# Fitting a minibinder to a LuxR-type helix-turn-helix domain

The surface our binder covers is largely helical, with hydrophobic side chains and small glycines bordered by charged residues. It belongs to an HTH luxR-type domain-containing protein from Salinispora, and the binder is a helical protein of 72 residues.

Target: MSKTDVSPTSLQIAILRSKASGKDDAAAARELHISERTLRRHLDRLTRTLGVAGRLALGIEVGQRGWLSSERIGAQHHTACGCHTLDDSP

Starting binder: GRPPVAALKRWLEEMIEEMRSRNSDEDANFFLSMAEDVLEDIDADDDDEDNQERLRKIADAIEEFLRRFLRS

Folding the sequences together gives this model.
Amino acid sequence: MSKTDVSPTSLQIAILRSKASGKDDAAAARELHISERTLRRHLDRLTRTLGVAGRLALGIEVGQRGWLSSERIGAQHHTACGCHTLDDSP
Amino acid sequence: GRPPVAALKRWLEEMIEEMRSRNSDEDANFFLSMAEDVLEDIDADDDDEDNQERLRKIADAIEEFLRRFLRS
């Protein structure tokens, strides 16, 4: 579900990238100048927006949507559309 | 045989670290961090069937996710 596109807020993207760098919740919250509780609230809201539960499912869904890897879409632009992860080349 | 929870947890932690060092994909690394968060929540001293099943599910999800991202 999305308004126009599925887009997390700028703060939510920053949280996802901080976690992607390997920081635990406390370290990520400190770097973003928010409380650990606020960080957890944002992650929880993302799981609900995406219709999933728990962090493992959140990571799967974020990866499927390519929120942090815009390059995933670029490969589609050069060859065939309509496939997410096609290894077909010639 | 079933390995104890502490051994499974350490093995998964080492696998996650290796995968991070071999890839720079932020989506994959975010997924690995989420798996690591769930893994950290499992007490290594609590060697019961529930924790062993949780670890197995984490391992399966990691292998399947990264197979799609890194090899498939």

Every structure and verdict here comes from computation, with no affinity actually measured. Each round mutates the current lead, initially the starting binder. Mutated residues always belong to the binder, and target residues are marked as such.

## Round 1: Glu26Phe/Phe30Ile

Problem: Glu26 forms a salt bridge with target Arg17, while Phe30, also in helix 2, nestles among target Leu16, Lys19, Ala20, Leu58, Gly59, Val62 and Leu68. How does Glu26Phe/Phe30Ile stack up against the current lead on predicted binding?

Solution: Far behind it. Phe26 cannot form the salt bridge, and Ile30 no longer reaches target Leu58 or Gly59. The shorter, branched side chain may underfill this hydrophobic pocket, though either mutation could be responsible.

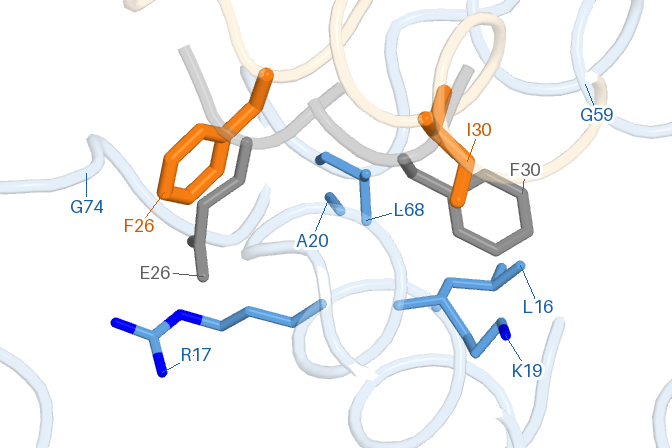
Phe30Ile and Glu26Phe near target Leu16, Arg17 and Leu68, with old side chains gray, new ones orange and target residues blue. These views use one predicted model apiece and draw its polar contacts as dashes; some don't hold up in repeat predictions, and the text doesn't count them.

## Round 2: Met34Tyr/Ile58Met/Ser72Asn

Problem: Met34 lies against target Lys19, Arg55 and Gly59, Ile58 grazes target Leu56, and Ser72 has no lasting contact. Do these mutations reduce predicted affinity?

Solution: Yes, sharply, and the binder cannot be placed reliably. A rigid tyrosine ring may not fit where flexible methionine does.

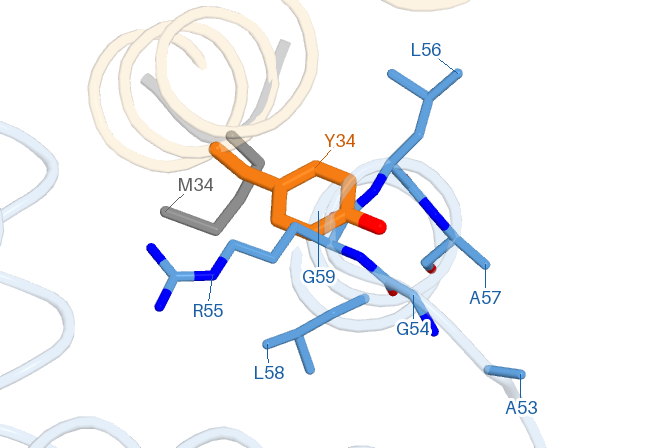
Met34Tyr, overlaid on the earlier pose, near target Arg55, Leu56 and Gly59.

## Round 3: Met34Tyr/Ser72His

Problem: Met34, beside target Lys19 and Arg55, again becomes tyrosine, while the terminal Ser72 becomes histidine. Will the target be bound less tightly in the model?

Solution: Yes, much less tightly, with no trustworthy pose. Since Ser72 lies outside the interface, the recurring Tyr34 is the likelier cause, although it is never tested alone.

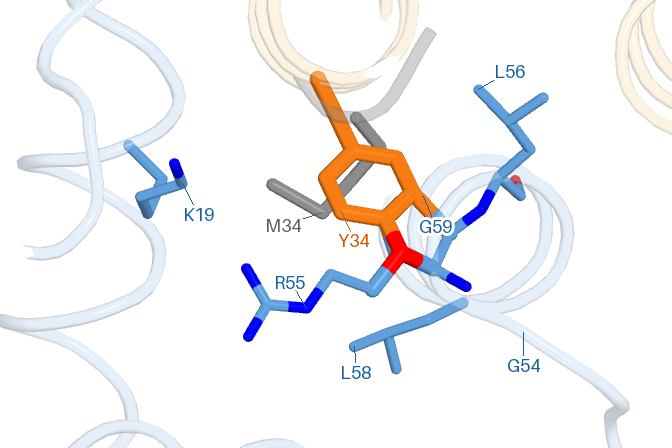
Met34Tyr beside target Lys19, Arg55 and Gly59.

## Round 4: Asp27Arg/Ala35Gly/Asp37Leu

Problem: Asp27 hydrogen-bonds to target Leu68 and Ser69, Ala35 brushes target Leu56, and Asp37 forms salt bridges with target Lys19 and Arg55. Are these mutations tolerated without loss of predicted affinity?

Solution: No, much is lost, and the pose becomes uncertain. Leucine cannot pair with positive charges, arginine may crowd its site, and glycine may loosen the helix.

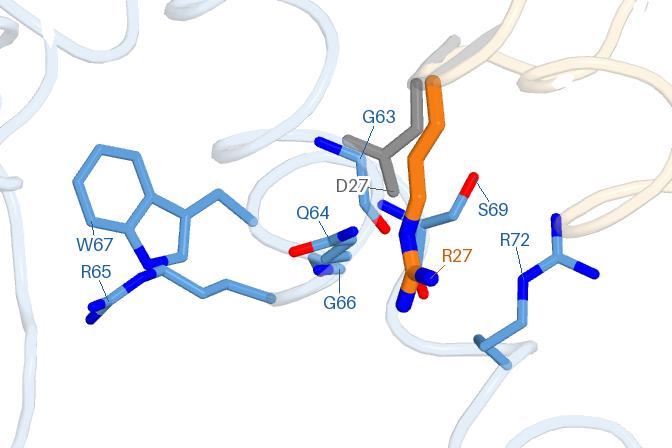
Asp27Arg, overlaid on the earlier pose, near target Gly63, Gly66 and Ser69.

## Round 5: Asp27Gly/Asn29His/Ser33Thr

Problem: Besides making hydrogen bonds, Asp27 presses against target Gly63 and Gly66. Asn29 touches target Ala20, and Ser33 hydrogen-bonds to the backbone of target Lys19. How does this variant compare with the current lead on predicted binding?

Solution: It comes out ahead, and all three mutations carry forward. Gly27 gives up the hydrogen bonds, His29 stays on target Ala20, and Thr33 keeps its backbone bond while also leaning on target Lys19. Binder Val38 now meets target Leu56, though a few other contacts fade. Threonine's extra methyl may help, as may removing a partly buried charge at 27, but the contributions cannot be separated.

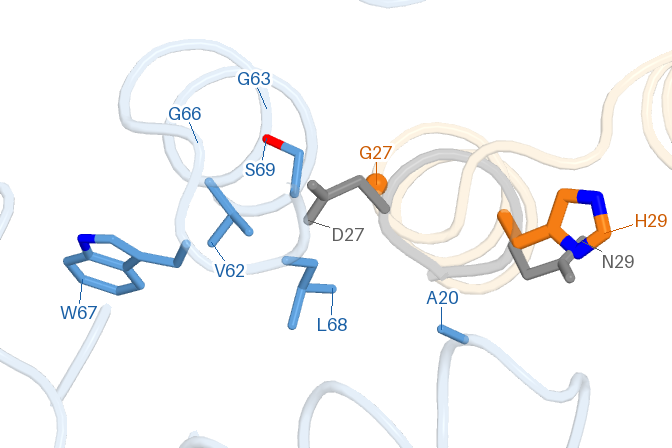
Asp27Gly and Asn29His near target Ala20, Gly63, Leu68 and Ser69.

## Round 6: His29Phe/Phe30Tyr/Arg68Phe

Problem: His29 touches target Ala20, Phe30 fills the pocket, and Arg68 rests on target Ile60 and hydrogen-bonds to target Gln64. Does this trio reduce predicted affinity?

Solution: Yes, greatly, leaving no dependable pose. Tyr30 would bring a hydroxyl into a hydrophobic site, and Phe68 cannot make arginine's hydrogen bond. Either might be costly.

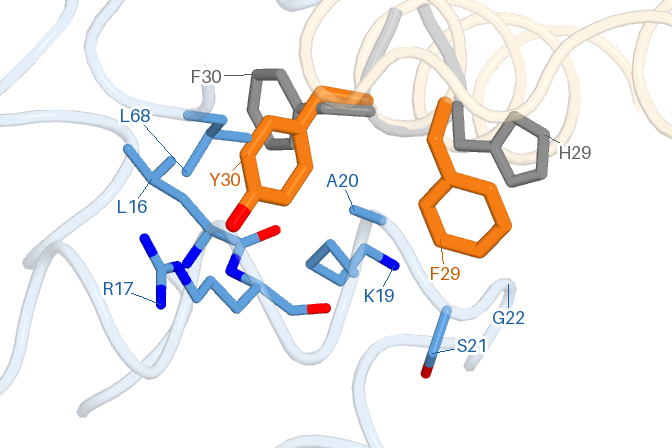
Phe30Tyr and His29Phe, overlaid on the earlier pose, near target Leu16, Ala20 and Leu68.

## Round 7: Lys57Met/Ile58Met

Problem: Lys57 and Ile58, in helix 3, only skim target Leu56. With methionine at both, is the target expected to be bound less tightly?

Solution: Yes, far less tightly, and the model finds no convincing placement. Such faint contacts do not explain the drop; the binder's own packing may be disturbed.

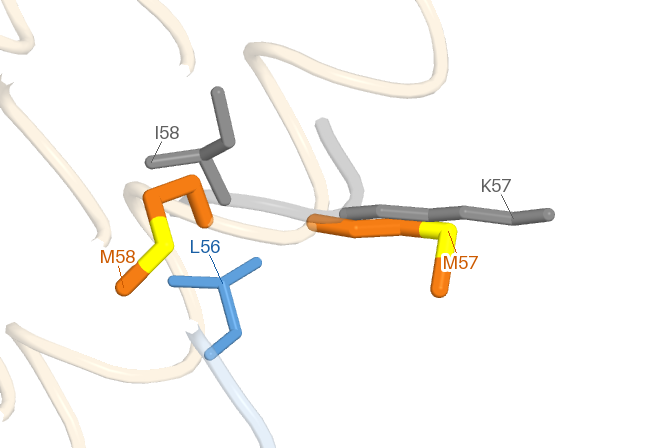
Lys57Met and Ile58Met, overlaid on the earlier pose, beside target Leu56.

## Round 8: Phe30Asn/Phe31Ile

Problem: Phe30 occupies the pocket, and Phe31 covers target Gly59 and Ile60. Is replacing both rings tolerated without loss of computed affinity?

Solution: No, the loss is large and the pose unresolved. Small, polar asparagine probably suits the pocket poorly, and isoleucine lacks a flat face to lay over glycine.

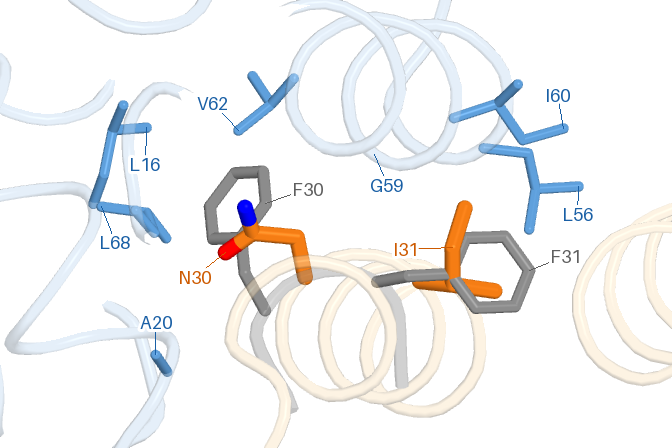
Phe30Asn and Phe31Ile, overlaid on the earlier pose, near target Leu16, Gly59, Ile60 and Val62.

## Round 9: Val38Asn/Asp47Glu

Problem: Val38 touches target Leu56, while Asp47 sits in a loop without steady target contact. Where does this variant stand against the current lead on predicted binding?

Solution: Behind it. Asn38 still meets target Leu56, and Glu47 stays clear of the interface. A polar amide is plausibly a poorer neighbor for leucine than valine is.

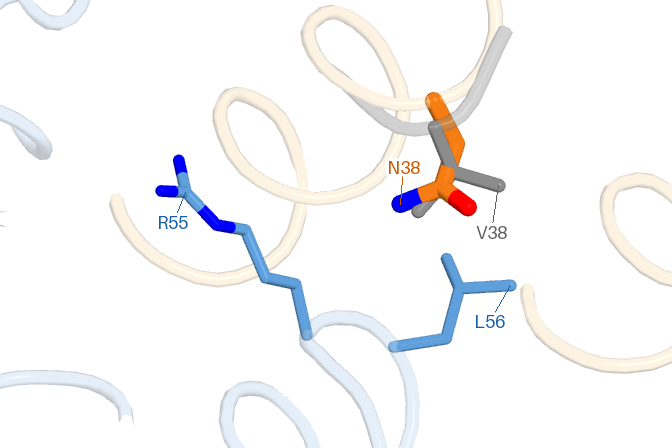
Val38Asn beside target Arg55 and Leu56.

## Round 10: Ala61Gly/Phe69Val

Problem: Ala61 rests against target Leu56, while Phe69 has had no stable target contact since round 5. Does shrinking both reduce predicted affinity?

Solution: No, it raises it, and this variant becomes the current lead. Val69 settles against target Gly63 and Gln64, Gly61 lightly brushes target Leu56 and Ile60, and Val38 loses its contact. Smaller side chains may let helix 3 seat better, though neither mutation is tested alone.

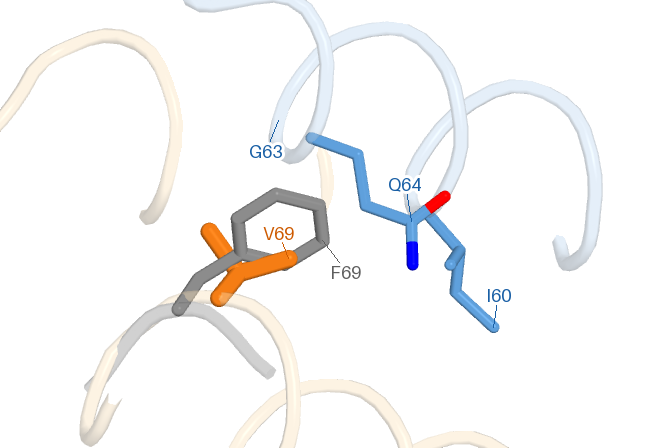
Phe69Val near target Ile60, Gly63 and Gln64, with the old binder overlaid on the new pose.

## Round 11: Asp37Glu/Ile58Met

Problem: Asp37 pairs with target Lys19 and Arg55, close to the like-charged target Asp25, and Ile58 now lies against target Leu56. Will the modelled binding be less tight after these mutations?

Solution: Yes, less tight. Glu37 keeps the salt bridges but no longer nestles against target Arg55, while Met58 retains its contact. The longer acid may fit less neatly, but Ile58Met also appears in two earlier setbacks.

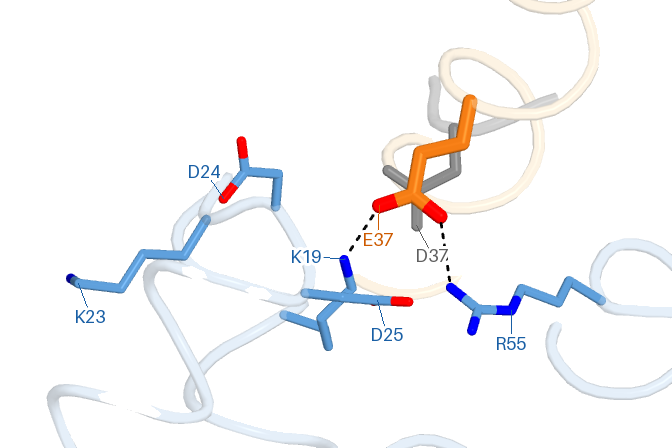
Asp37Glu among target Lys19, Asp25 and Arg55.

## Round 12: Asp37Glu/Val69Phe

Problem: Asp37 bridges target Lys19 and Arg55, and Val69 touches target Gly63 and Gln64. Is this pair of mutations tolerated without loss of predicted affinity?

Solution: No, a great deal is lost. Glu37 behaves as before, while Phe69 only grazes target Gly63, and binder Arg68 moves against target Gln64. The steeper fall than in round 11 suggests that valine suits position 69 better, consistent with round 10.

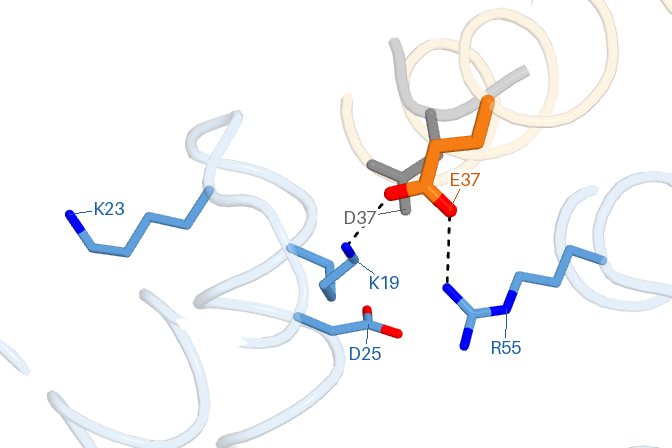
Asp37Glu with target Lys19, Lys23, Asp25 and Arg55.

## Round 13: Glu18Asp/Glu26Ala/Glu64Ser

Problem: Glu18 has no regular target partner, Glu26 contacts target Arg17 and Leu68, and Glu64 leans on target Ile60. How does this variant stack up against the current lead on computed binding?

Solution: Roughly level, so the current lead stays. Ser64 scarcely reaches target Ile60. Ala26 loses the salt bridge but meets target Glu71 and Ile73, making a backbone hydrogen bond with the former, which may compensate.

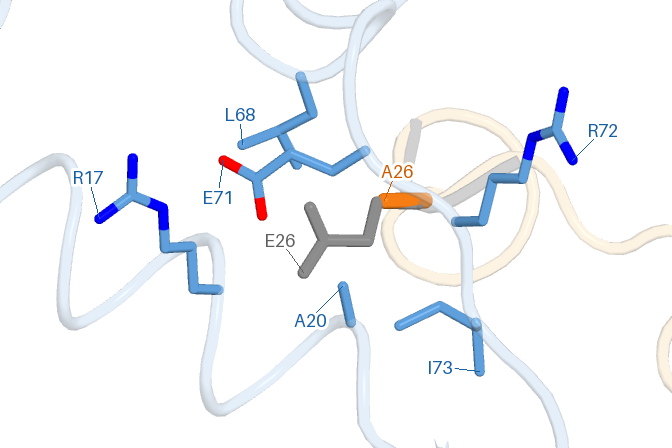
Glu26Ala near target Arg17, Leu68, Glu71 and Ile73.

## Round 14: Arg20Asn/Phe65Leu

Problem: Arg20, in helix 1, just brushes target Ala20, and Phe65 sits against target Ile60. Do these mutations lower the expected affinity?

Solution: Yes, substantially, and no credible pose emerges. Leucine is hydrophobic but may be too small to replace the ring, although Asn20 could share the blame.

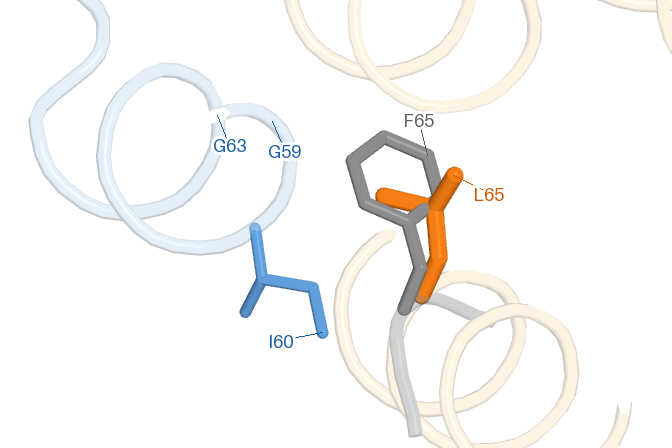
Phe65Leu, overlaid on the earlier pose, near target Gly59, Ile60 and Gly63.

## Round 15: Glu26Trp/Gly61Val

Problem: Glu26 pairs with target Arg17, and Gly61 lies just within reach of target Leu56 and Ile60. Will the target be held less tightly in the prediction once both are enlarged?

Solution: Yes, much less tightly. Trp26 trades target Arg17 for Ala20 and Ser21. Val61 presses on target Leu56 and Ile60, while Glu64 loses its contact. Valine may wedge helix 3 away, or tryptophan may suit its site poorly.

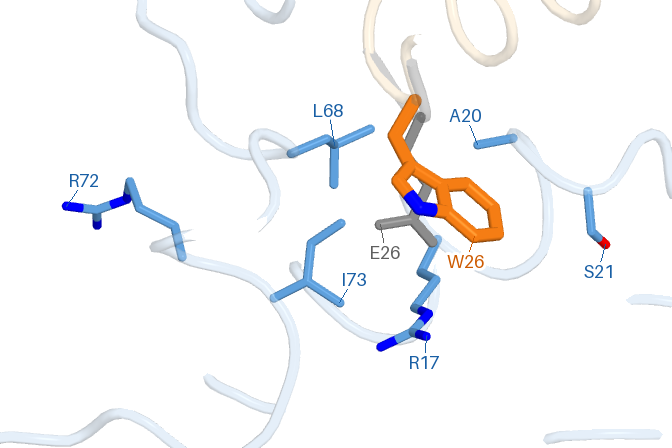
Glu26Trp near target Arg17, Ala20, Ser21 and Leu68.

## Round 16: Glu26Asp/Phe30Asn/Phe65Pro

Problem: Glu26 reaches target Arg17, Phe30 fills the pocket, and Phe65 covers target Ile60. Does predicted affinity survive these mutations?

Solution: No, it falls steeply, and the binder's position is in doubt. Two hydrophobic rings disappear together, and proline probably disrupts helix 3, so we learn little about Asp26.

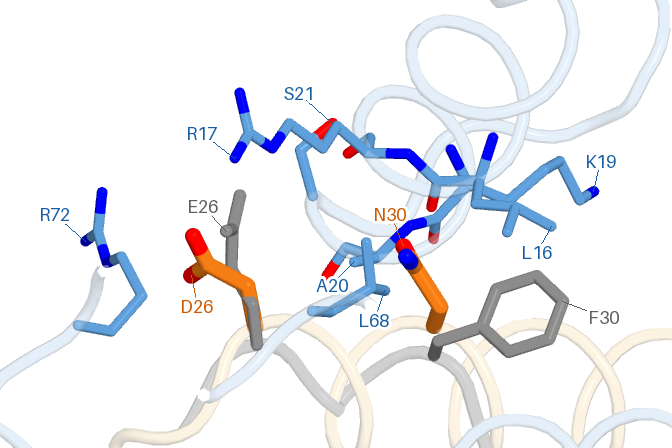
Phe30Asn and Glu26Asp, overlaid on the earlier pose, near target Leu16, Arg17 and Leu68.

## Round 17: Phe30Asn/Phe65Lys/Arg68Ala

Problem: Phe30 sits in the pocket, Phe65 touches target Ile60, and Arg68 now only skims target Gln64. How does this variant fare against the current lead on predicted binding?

Solution: It falls far behind, without a reliable pose. Putting polar and charged groups in place of the two rings probably removes much of the hydrophobic contact.

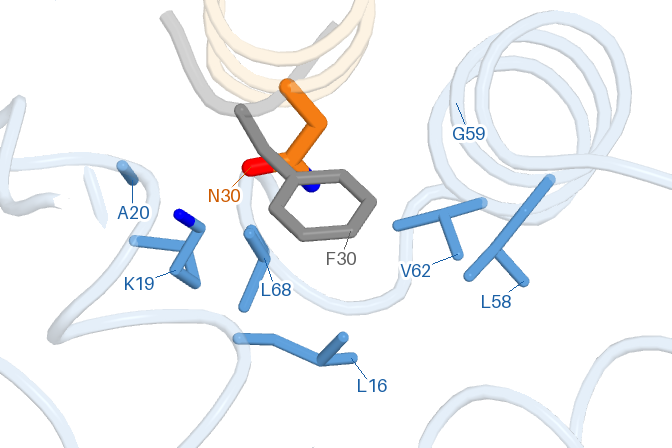
Phe30Asn, overlaid on the earlier pose, among target Leu16, Leu58, Val62 and Leu68.

## Round 18: Glu26Ala/Gly61Ala/Glu64Ser

Problem: Glu26 pairs with target Arg17, Gly61 grazes target Leu56 and Ile60, and Glu64 touches target Ile60. Do these mutations reduce modelled affinity?

Solution: No, they leave it about as is, and the current lead stays. Ala26 again bonds to the backbone of target Glu71, binder Ser24 and His29 engage target Ile73, and Ala61 and Val38 meet target Leu56. Ser64 makes only faint contact. Position 61 apparently has room for a methyl group.

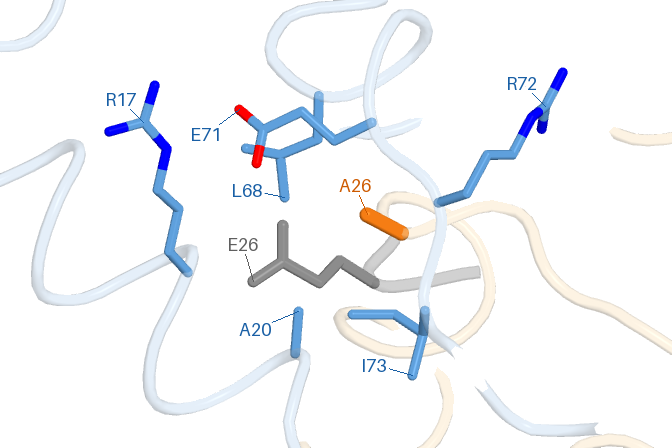
Glu26Ala beside target Arg17, Glu71, Arg72 and Ile73.

## Round 19: Glu26Tyr/Phe65Leu

Problem: Glu26 contacts target Arg17 and Leu68, and Phe65 rests on target Ile60. Will the target be bound less tightly in the model after this pair?

Solution: Yes, far less tightly. Tyr26 keeps only target Leu68, and Leu65, Glu64 and Val69 all lose their contacts. Together with round 14, this suggests that Phe65 helps hold helix 3 against the target, though Tyr26 may also contribute.

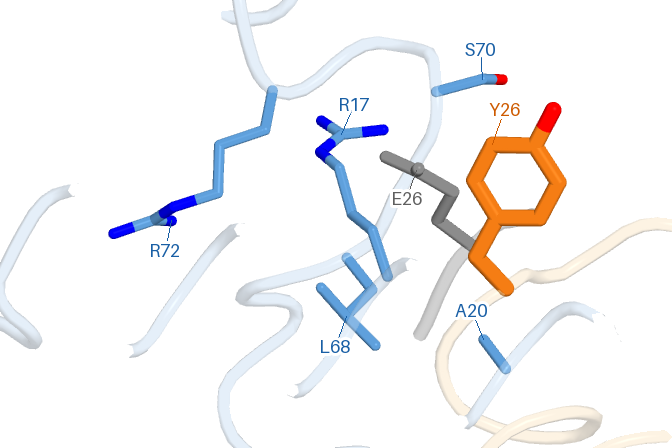
Glu26Tyr near target Arg17, Ala20 and Leu68.

## What this target wants from a binder

The best design comes from round 10 and carries Asp27Gly/Asn29His/Ser33Thr/Ala61Gly/Phe69Val. It is predicted to bind better than the starting binder, with a confidently modelled interface.

Final binder: GRPPVAALKRWLEEMIEEMRSRNSDEGAHFFLTMAEDVLEDIDADDDDEDNQERLRKIADGIEEFLRRVLRS

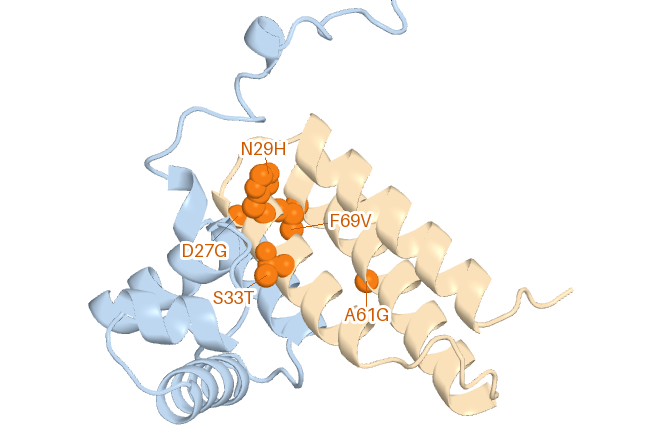
The final complex, with the target pale blue, the binder pale orange and side chains that differ from the start as orange spheres.

Because the mutations come in groups, each preference is an inference. On helix 2, the predictions favor Phe30 in the pocket lined by target Leu16, Leu58, Val62 and Leu68, Phe31 over target Gly59 and Ile60, and flexible Met34 beside target Lys19 and Arg55. Asp37 supplies a short acid for those two positive charges. Gly27, His29 and Thr33 are favored as a set, and position 26 accepts glutamate or, with accompanying changes, alanine.

On helix 3, the predictions favor Ile58 against target Leu56, glycine or alanine at 61, Phe65 on target Ile60, and compact Val69 by target Gly63 and Gln64.

They argue against replacing Phe30 or Phe65, putting aromatic rings at 26 or 34, lengthening or neutralizing Asp37, making Val38 polar, and adding bulk beyond alanine at 61 or returning to phenylalanine at 69.